# An antibody Fv against a rhodanese-like protein

The target was a rhodanese-like domain-containing protein from Methanocella sp. CWC-04, possibly a single domain of it. Its site spanned helices, strands and loops, including a highly charged C-terminal tail. Every structure and effect described here was computed, and none was confirmed by experiment.

Target sequence: MYEQKLRSINTNQLRDRLNRKDKPHLLIDVREVEAFDKGHIPGAISLFDPEIMSLAKDMDKNMDIIVYATGTPTHTKMCDDAARRFMDMKFKNVWSFEEGLEGWINAGNRVDRSERRMT

Starting Fv: VH: DVQLVESGGGLVQPGGSRKLSCAASGFLFFISDMHWVRQAPEKGLEWVAYIRYPRGKKYYADTVKGRFTISRDNPKNTLFLQMTSLRSEDTAMYYCARFMSFYSSYLNDDAVWGAGTTVTVSS VL: DIQLTQSPASLAVSLGQRVTISCRASESLDFDDLTYLQWYQQKPGQPPKLLIYAADILASGVPARFSGSGSGTDFSLNIHPVEEDDIAMYFCQQSVDVQTTFGGGTKLEIK

Computed backbone of the complex, before any changes:
Amino acid sequence: MYEQKLRSINTNQLRDRLNRKDKPHLLIDVREVEAFDKGHIPGAISLFDPEIMSLAKDMDKNMDIIVYATGTPTHTKMCDDAARRFMDMKFKNVWSFEEGLEGWINAGNRVDRSERRMT
Amino acid sequence: DVQLVESGGGLVQPGGSRKLSCAASGFLFFISDMHWVRQAPEKGLEWVAYIRYPRGKKYYADTVKGRFTISRDNPKNTLFLQMTSLRSEDTAMYYCARFMSFYSSYLNDDAVWGAGTTVTVSS
Amino acid sequence: DIQLTQSPASLAVSLGQRVTISCRASESLDFDDLTYLQWYQQKPGQPPKLLIYAADILASGVPARFSGSGSGTDFSLNIHPVEEDDIAMYFCQQSVDVQTTFGGGTKLEIK
């Protein structure tokens, strides 16, 4: 199979996409679990481990897949590599949100947390 | 068709052990946080344990800490509750549940409860 | 952990009347502009059924005669008009804490 070009999505496009209810999507945070717990894009799913990502192989391939990481230059490769794993699983629509969590926050958007109450 | 089915309940003597299972279908189990909640006869609901997806942190009510272990088998879409050192006050209907997500990236994020399985601790 | 106190513990009303059930939390359930308080209905021999989430949002398929209100530590479930199908236990749940807790429950009967 020939490698497909990796598609990207910016913060405004992502915000618009997340407000749509007419197509299913999976927004995937590929940072480590501890970072996800402290803050993530609302509705995001924590999937950093490639073996756990492979459990998606039996999903509907028409599901829109959007992956993101921190948004720093050093993490852009991690984000792109994760997106390519979903493409290798034959998902038809995969995007990389390279601006990441930093871009999301810098645009003034809200984040969610796994553990809201701090002791 | 979203469904949770508990099994493994029954009669057990004080100090005994039992492992409950919960089979999930119709949703993406491996990305779902899962809970056990129990209800003693004619009583209210008591949260028992919580496990984050995929193999994340586990949390327990103080009443069961050290005696119960929650676990999951993601490839098999199965949640477990290993119970040990059982006491009469553990007698209850045990439910597995997925709670409502306020933010969802896929279509079915409603709360889901199984029908429950009864554990009776009696001599 | 966060304590939830429901009142009343039980009540009996006539068909068509209004019912208000109170839930009070020992700590605020608000976090980041959301309120992490749910209401459930449980009929005998059945698992709980979600009625309200985020304090005031109806779950899918729930009749509009159910409504929720409140923020911070004081919450209410309202049923108007009460129908025979509403005979059940009702309880609140907080999910602001990882250690979620439930109220003690309110039994609703029809006279």

The prefixes H: and L: mark the binder's heavy and light chains, and residues without a prefix belong to the target. Numbering is sequential along each chain and follows no antibody scheme. Each candidate was made from the best design so far, called the template, and compared with it.

## CDR-H2 and the CDR3 loops

The first candidate carried H:Y53F/H:L107D/L:S95D. H:Y53 had rested on I45 and S46 and hydrogen-bonded to the S46 backbone, L:S95 had bonded to R116 through its own backbone, and H:L107 had no steady partner. With these edits installed, the binder was predicted to be far inferior. It could not be placed reliably on the target. Losing the tyrosine hydroxyl may have mattered, but so may either new negative charge.

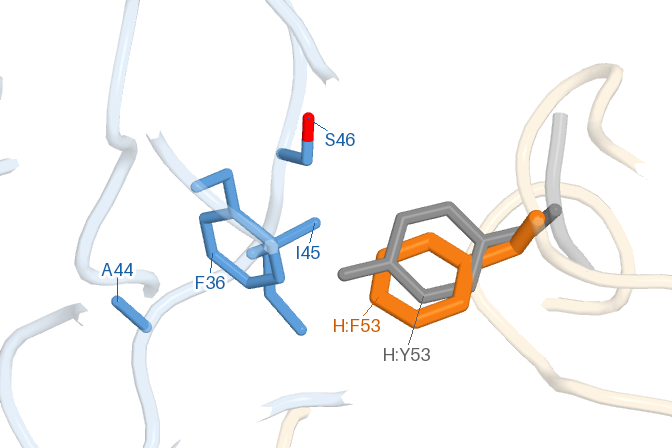
H:Y53F laid onto the template's pose near F36, I45 and S46, with the old side chain gray, the new one orange and target residues blue. In every panel, a dashed line is a polar contact in that particular model; a bond that most other predictions lack is treated as absent in the text.

H:R52E/L:V96A reversed the charge of an arginine salt-bridged to D37 and trimmed a valine that grazed R116 and R117. It seemed from the prediction that this variant bound less strongly than the template. H:E52 found no lasting partner, L:A96 brushed R117 and M118, and the binder shifted, breaking the bridge from L:D32 to R113. Repulsion between glutamate and D37 was a plausible cause.

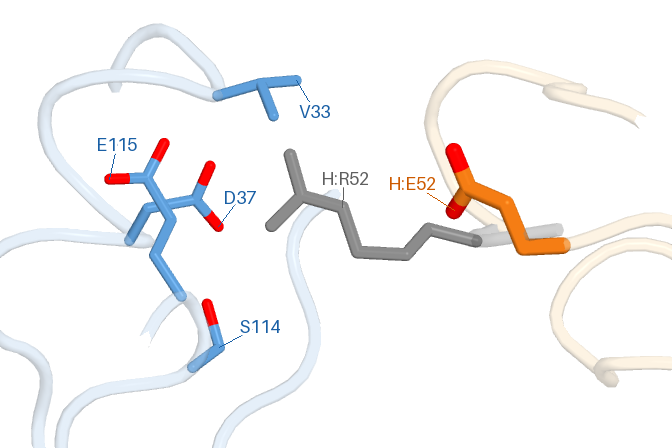
H:R52E beside V33, D37, S114 and E115.

H:Y53W/H:S104K/H:L107I enlarged the ring lying on I45 and S46 and changed two CDR-H3 residues that lacked steady contacts. Predicted affinity after these edits stood far below that of the template. No dependable pose emerged. Tryptophan is bulkier than tyrosine and lacks its hydroxyl, so it may have fitted the strand poorly, though the other edits could have contributed.

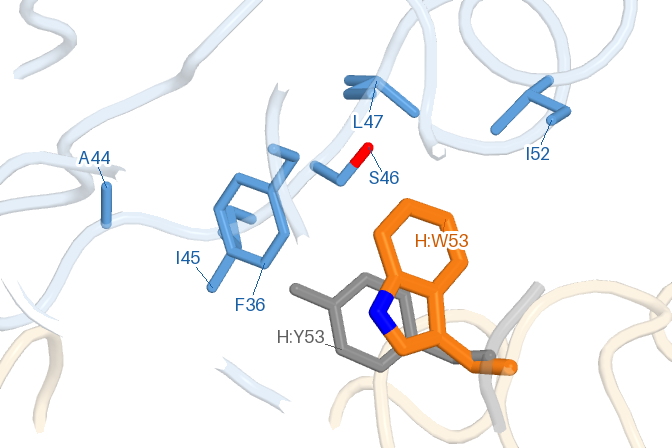
H:Y53W among F36, I45, S46 and L47.

In H:S104R/L:D97S, the serine being replaced had no regular partner, while the aspartate had lain against R117 in a salt bridge. Introducing the pair increased the binder's computed affinity, and this candidate became the template. H:R104 settled on G43 and I45, H:Y106 reached H25, and H:L107 reached L26, whereas L:S97 only skimmed R117 and M118. Arginine's long side chain can supply packing as well as charge, and the wider CDR-H3 footprint probably outweighed the lost bridge.

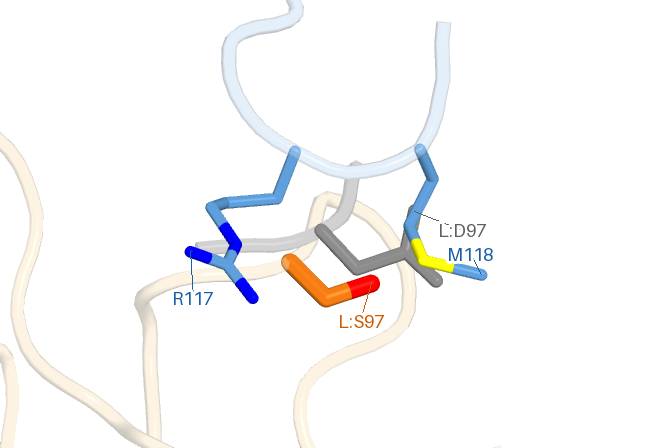
L:D97S next to R117 and M118.

## CDR-H1, CDR-H2 and the target's helices

H:F30T/H:R104Y/L:Y36F altered a phenylalanine seated on the hydrophobic patch of L47, L55, A56 and M59, the arginine on G43 and I45, and a light-chain tyrosine with no stable contact in this template. This form was predicted to grip the target much less tightly. In a shifted pose, H:T30 reached only E51 and L55, H:Y104 kept only G43, and H:R55 lost its salt bridge to D49. Threonine was probably too small to cover the patch, and the loss of packing on I45 may have added to the cost.

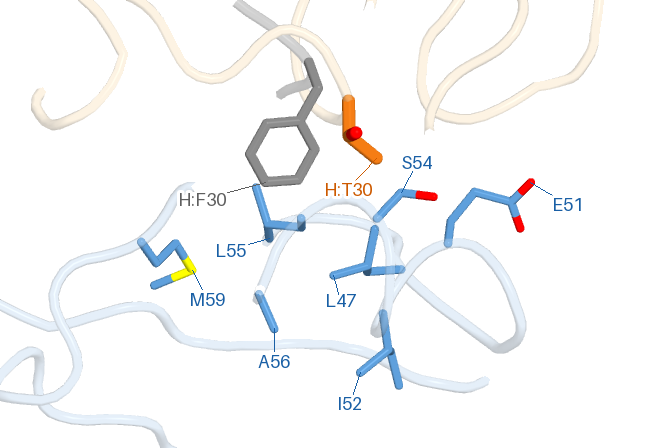
H:F30T facing L47, E51, L55, A56 and M59.

H:R52G/L:S28F removed the side chain paired with D37 and put a ring where serine had lightly touched R117. Compared with the template, these edits produced far looser modelled binding. The pose was too uncertain to read, but glycine could not have kept the salt bridge, which offered one explanation.

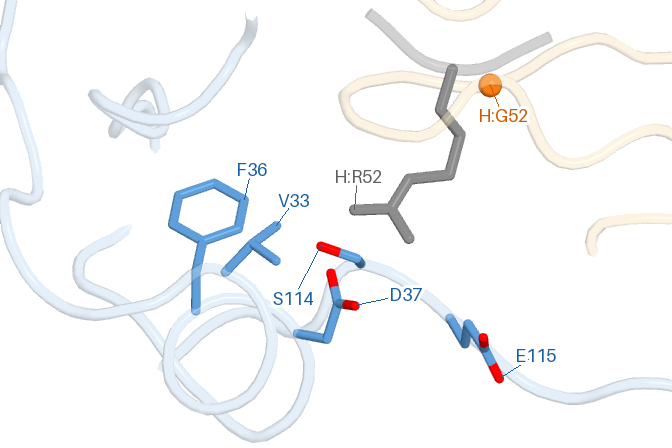
H:R52G near V33, F36 and D37.

H:F30S/H:R104K exchanged the ring on the hydrophobic patch for serine, and the arginine on G43 and I45 for lysine. With both installed, the binder was expected to prove far inferior. Its position on the target was unresolved. Keeping a positive charge at H:104 did not rescue the pair, and a small polar serine was probably a poor match for leucine and methionine.

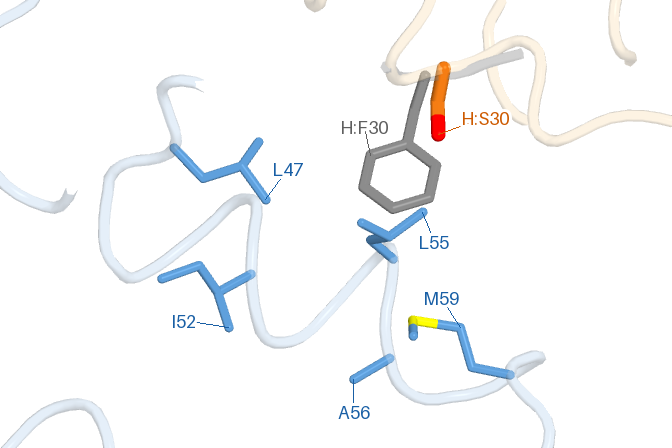
H:F30S opposite L47, I52, L55, A56 and M59.

H:Y53M/L:V98L replaced the tyrosine bonded to the S46 backbone and a valine at the edge of M118. This variant appeared, by computation, to bind much less strongly than the template. No trustworthy pose was found. Methionine, like phenylalanine and tryptophan, lacks the tyrosine hydroxyl, which suggested a shared cause, although none of these edits was tested alone.

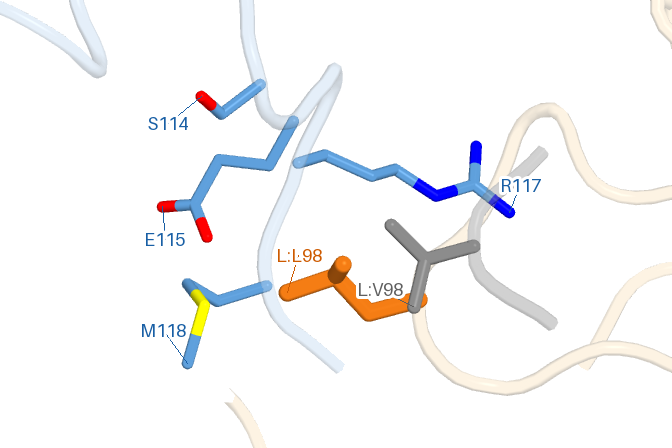
L:V98L near S114, E115, R117 and M118.

## CDR-H3 and the C-terminal tail

H:Y103Q/L:V98A changed a tyrosine that leaned on D112 and shortened the valine that grazed M118. Computed affinity after these edits stood above that of the template, and both were carried forward. H:Q103 lay against D112 and E115, hydrogen-bonded to H40 and the R113 backbone, and bonded to E115 through its own backbone. L:A98 formed a backbone-to-backbone hydrogen bond with R117. H:S101 and the H:F102 backbone also engaged E115, although L:E27 lost its bridge to R117. Glutamine's amide both donates and accepts hydrogen bonds, which probably suited this polar surface, while the smaller alanine may have let the backbones approach.

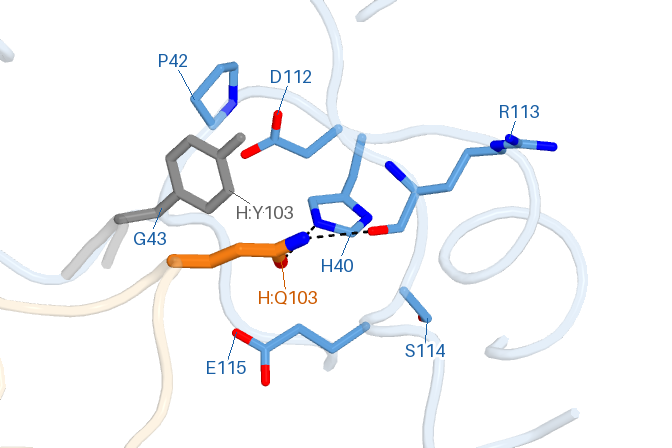
H:Y103Q among H40, D112, R113 and E115.

H:F30L/H:S101L/H:L107D changed the phenylalanine on the patch, which now included I52, along with the serine bonded to E115 and the leucine resting on L26 and I45. Introducing these edits greatly decreased predicted affinity. H:L30 covered only I52 and L55, and neither H:L101 nor H:D107 held a partner. The binder moved, and H:Q103 let go of H40 and D112. Each edit plausibly removed something useful: a broad ring, a hydroxyl or a nonpolar surface.

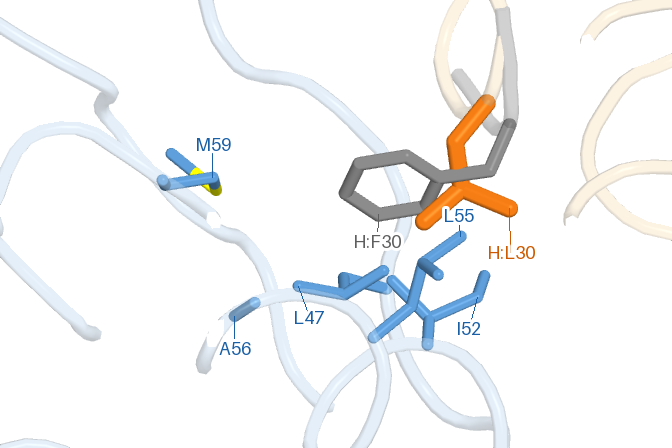
H:F30L against L47, I52, L55, A56 and M59.

## CDR-H2 and its neighbours

H:H35G/H:R52I removed a histidine with no consistent target contact and the arginine bridged to D37. In the prediction, this form gripped the target far less tightly. H:I52 merely brushed R116, and although H:R55 took up a bridge to D37, packing on L47, I52 and A56 was reduced. The substitute bridge apparently did not compensate, and glycine at H:35 may also have weakened support for the loops.

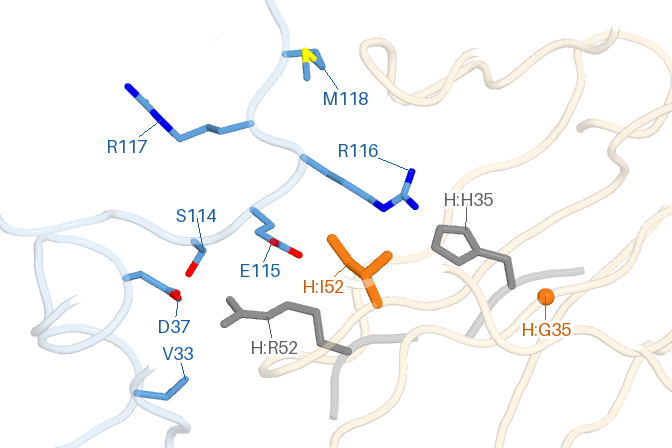
H:R52I and H:H35G with V33, D37, R116 and M118.

H:P54W/L:A98F put large rings in place of a proline on I52 and the alanine whose backbone paired with R117. Set against the template, they produced much looser predicted binding. H:W54 contacted V33, F36, S46 and S114 and hydrogen-bonded to D37, while L:F98 lay on M118. However, the pose shifted, and the R117 backbone bond, the bond from H:S101 to E115 and the packing of H:Y53 on S46 disappeared. The rings seemed to gain their contacts by displacing a better arrangement.

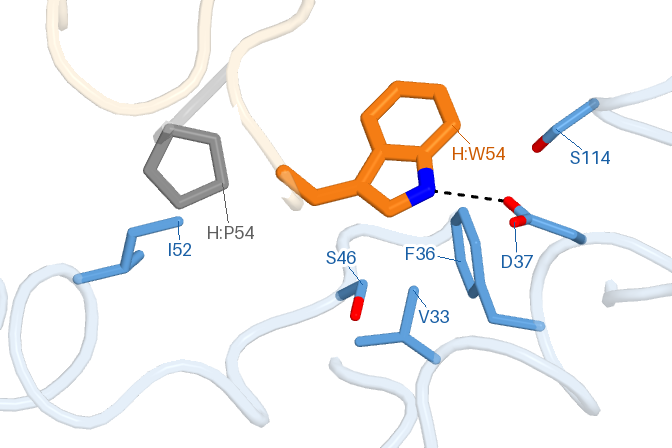
H:P54W near V33, F36, D37, S46, I52 and S114, with the old binder laid onto the new pose.

## Around the rim of the site

H:F30Q/H:Y59R placed an amide where phenylalanine had covered the hydrophobic patch and replaced a tyrosine just within reach of M118. With these edits in place, the binder was computed to be far inferior. H:Q30 touched L55 and hydrogen-bonded to D58, and L:E27 regained R117, but H:P54 left I52 and H:P75 left L55. Polar contacts probably could not repay the lost hydrophobic burial, consistent with the other replacements of H:F30.

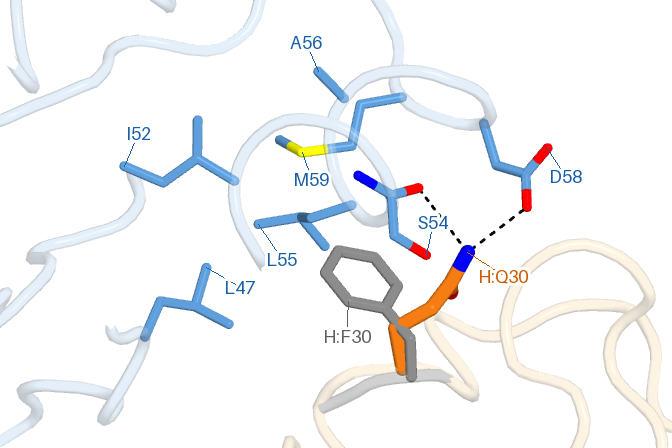
H:F30Q beside L47, I52, L55, D58 and M59.

In H:Y106N/L:D32N/L:S97Q, the tyrosine had lain on H25 and G43 and bonded to the G43 backbone, the aspartate had bridged to R113, and the serine had skimmed R116, R117 and T119. This variant seemed, as modelled, to bind more strongly than the template, and it was kept. H:N106 sat against H25 and hydrogen-bonded to its side chain and backbone. L:N32 bonded to R113 and the S114 backbone, while L:Q97 remained marginal, with no contact that explained the gain. The bridge from L:E27 to R117 and the backbone bond from L:S95 to R116 returned. The short asparagine amides may have suited sites offering both side-chain and backbone partners, but neither was tested separately.

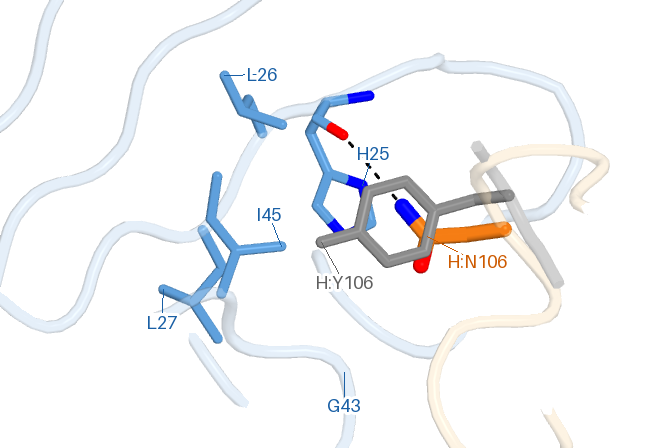
H:Y106N near H25, L26, G43 and I45.

## The interface as a whole

The best design overall was this last candidate, predicted to bind far more strongly than the start. It differed from the start by H:Y103Q/H:S104R/H:Y106N/L:D32N/L:D97Q/L:V98A.

Final Fv: VH: DVQLVESGGGLVQPGGSRKLSCAASGFLFFISDMHWVRQAPEKGLEWVAYIRYPRGKKYYADTVKGRFTISRDNPKNTLFLQMTSLRSEDTAMYYCARFMSFQRSNLNDDAVWGAGTTVTVSS VL: DIQLTQSPASLAVSLGQRVTISCRASESLDFNDLTYLQWYQQKPGQPPKLLIYAADILASGVPARFSGSGSGTDFSLNIHPVEEDDIAMYFCQQSVQAQTTFGGGTKLEIK

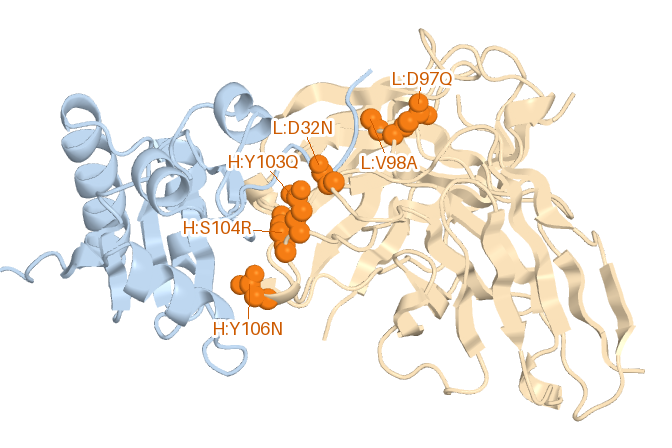
The final complex, with the target pale blue, the binder pale orange and the side chains that differ from the start as orange spheres.

Because edits always came in groups, preferences at single positions remained inferences. The predictions favored a broad hydrophobic ring at H:30 over L47, I52, L55, A56 and M59. In CDR-H2 they favored arginine at H:52 for D37, tyrosine at H:53 for the S46 backbone, and a compact proline at H:54 against I52, with H:R55 left paired to D49.

Toward H25, H40 and the tail, they favored neutral hydrogen-bonding side chains: serine at H:101, glutamine at H:103, and asparagine at H:106 and L:32. Alongside these went a long arginine at H:104 on I45, a nonpolar leucine at H:107 on L26, and a small alanine at L:98 beside the R117 backbone. Despite the tail's arginines, acidic residues at L:32 and L:97 appeared dispensable.

The predictions disfavored smaller or polar residues at H:30, removal of H:R52 or H:Y53, aspartate at H:107, and bulky rings introduced together at H:54 and L:98.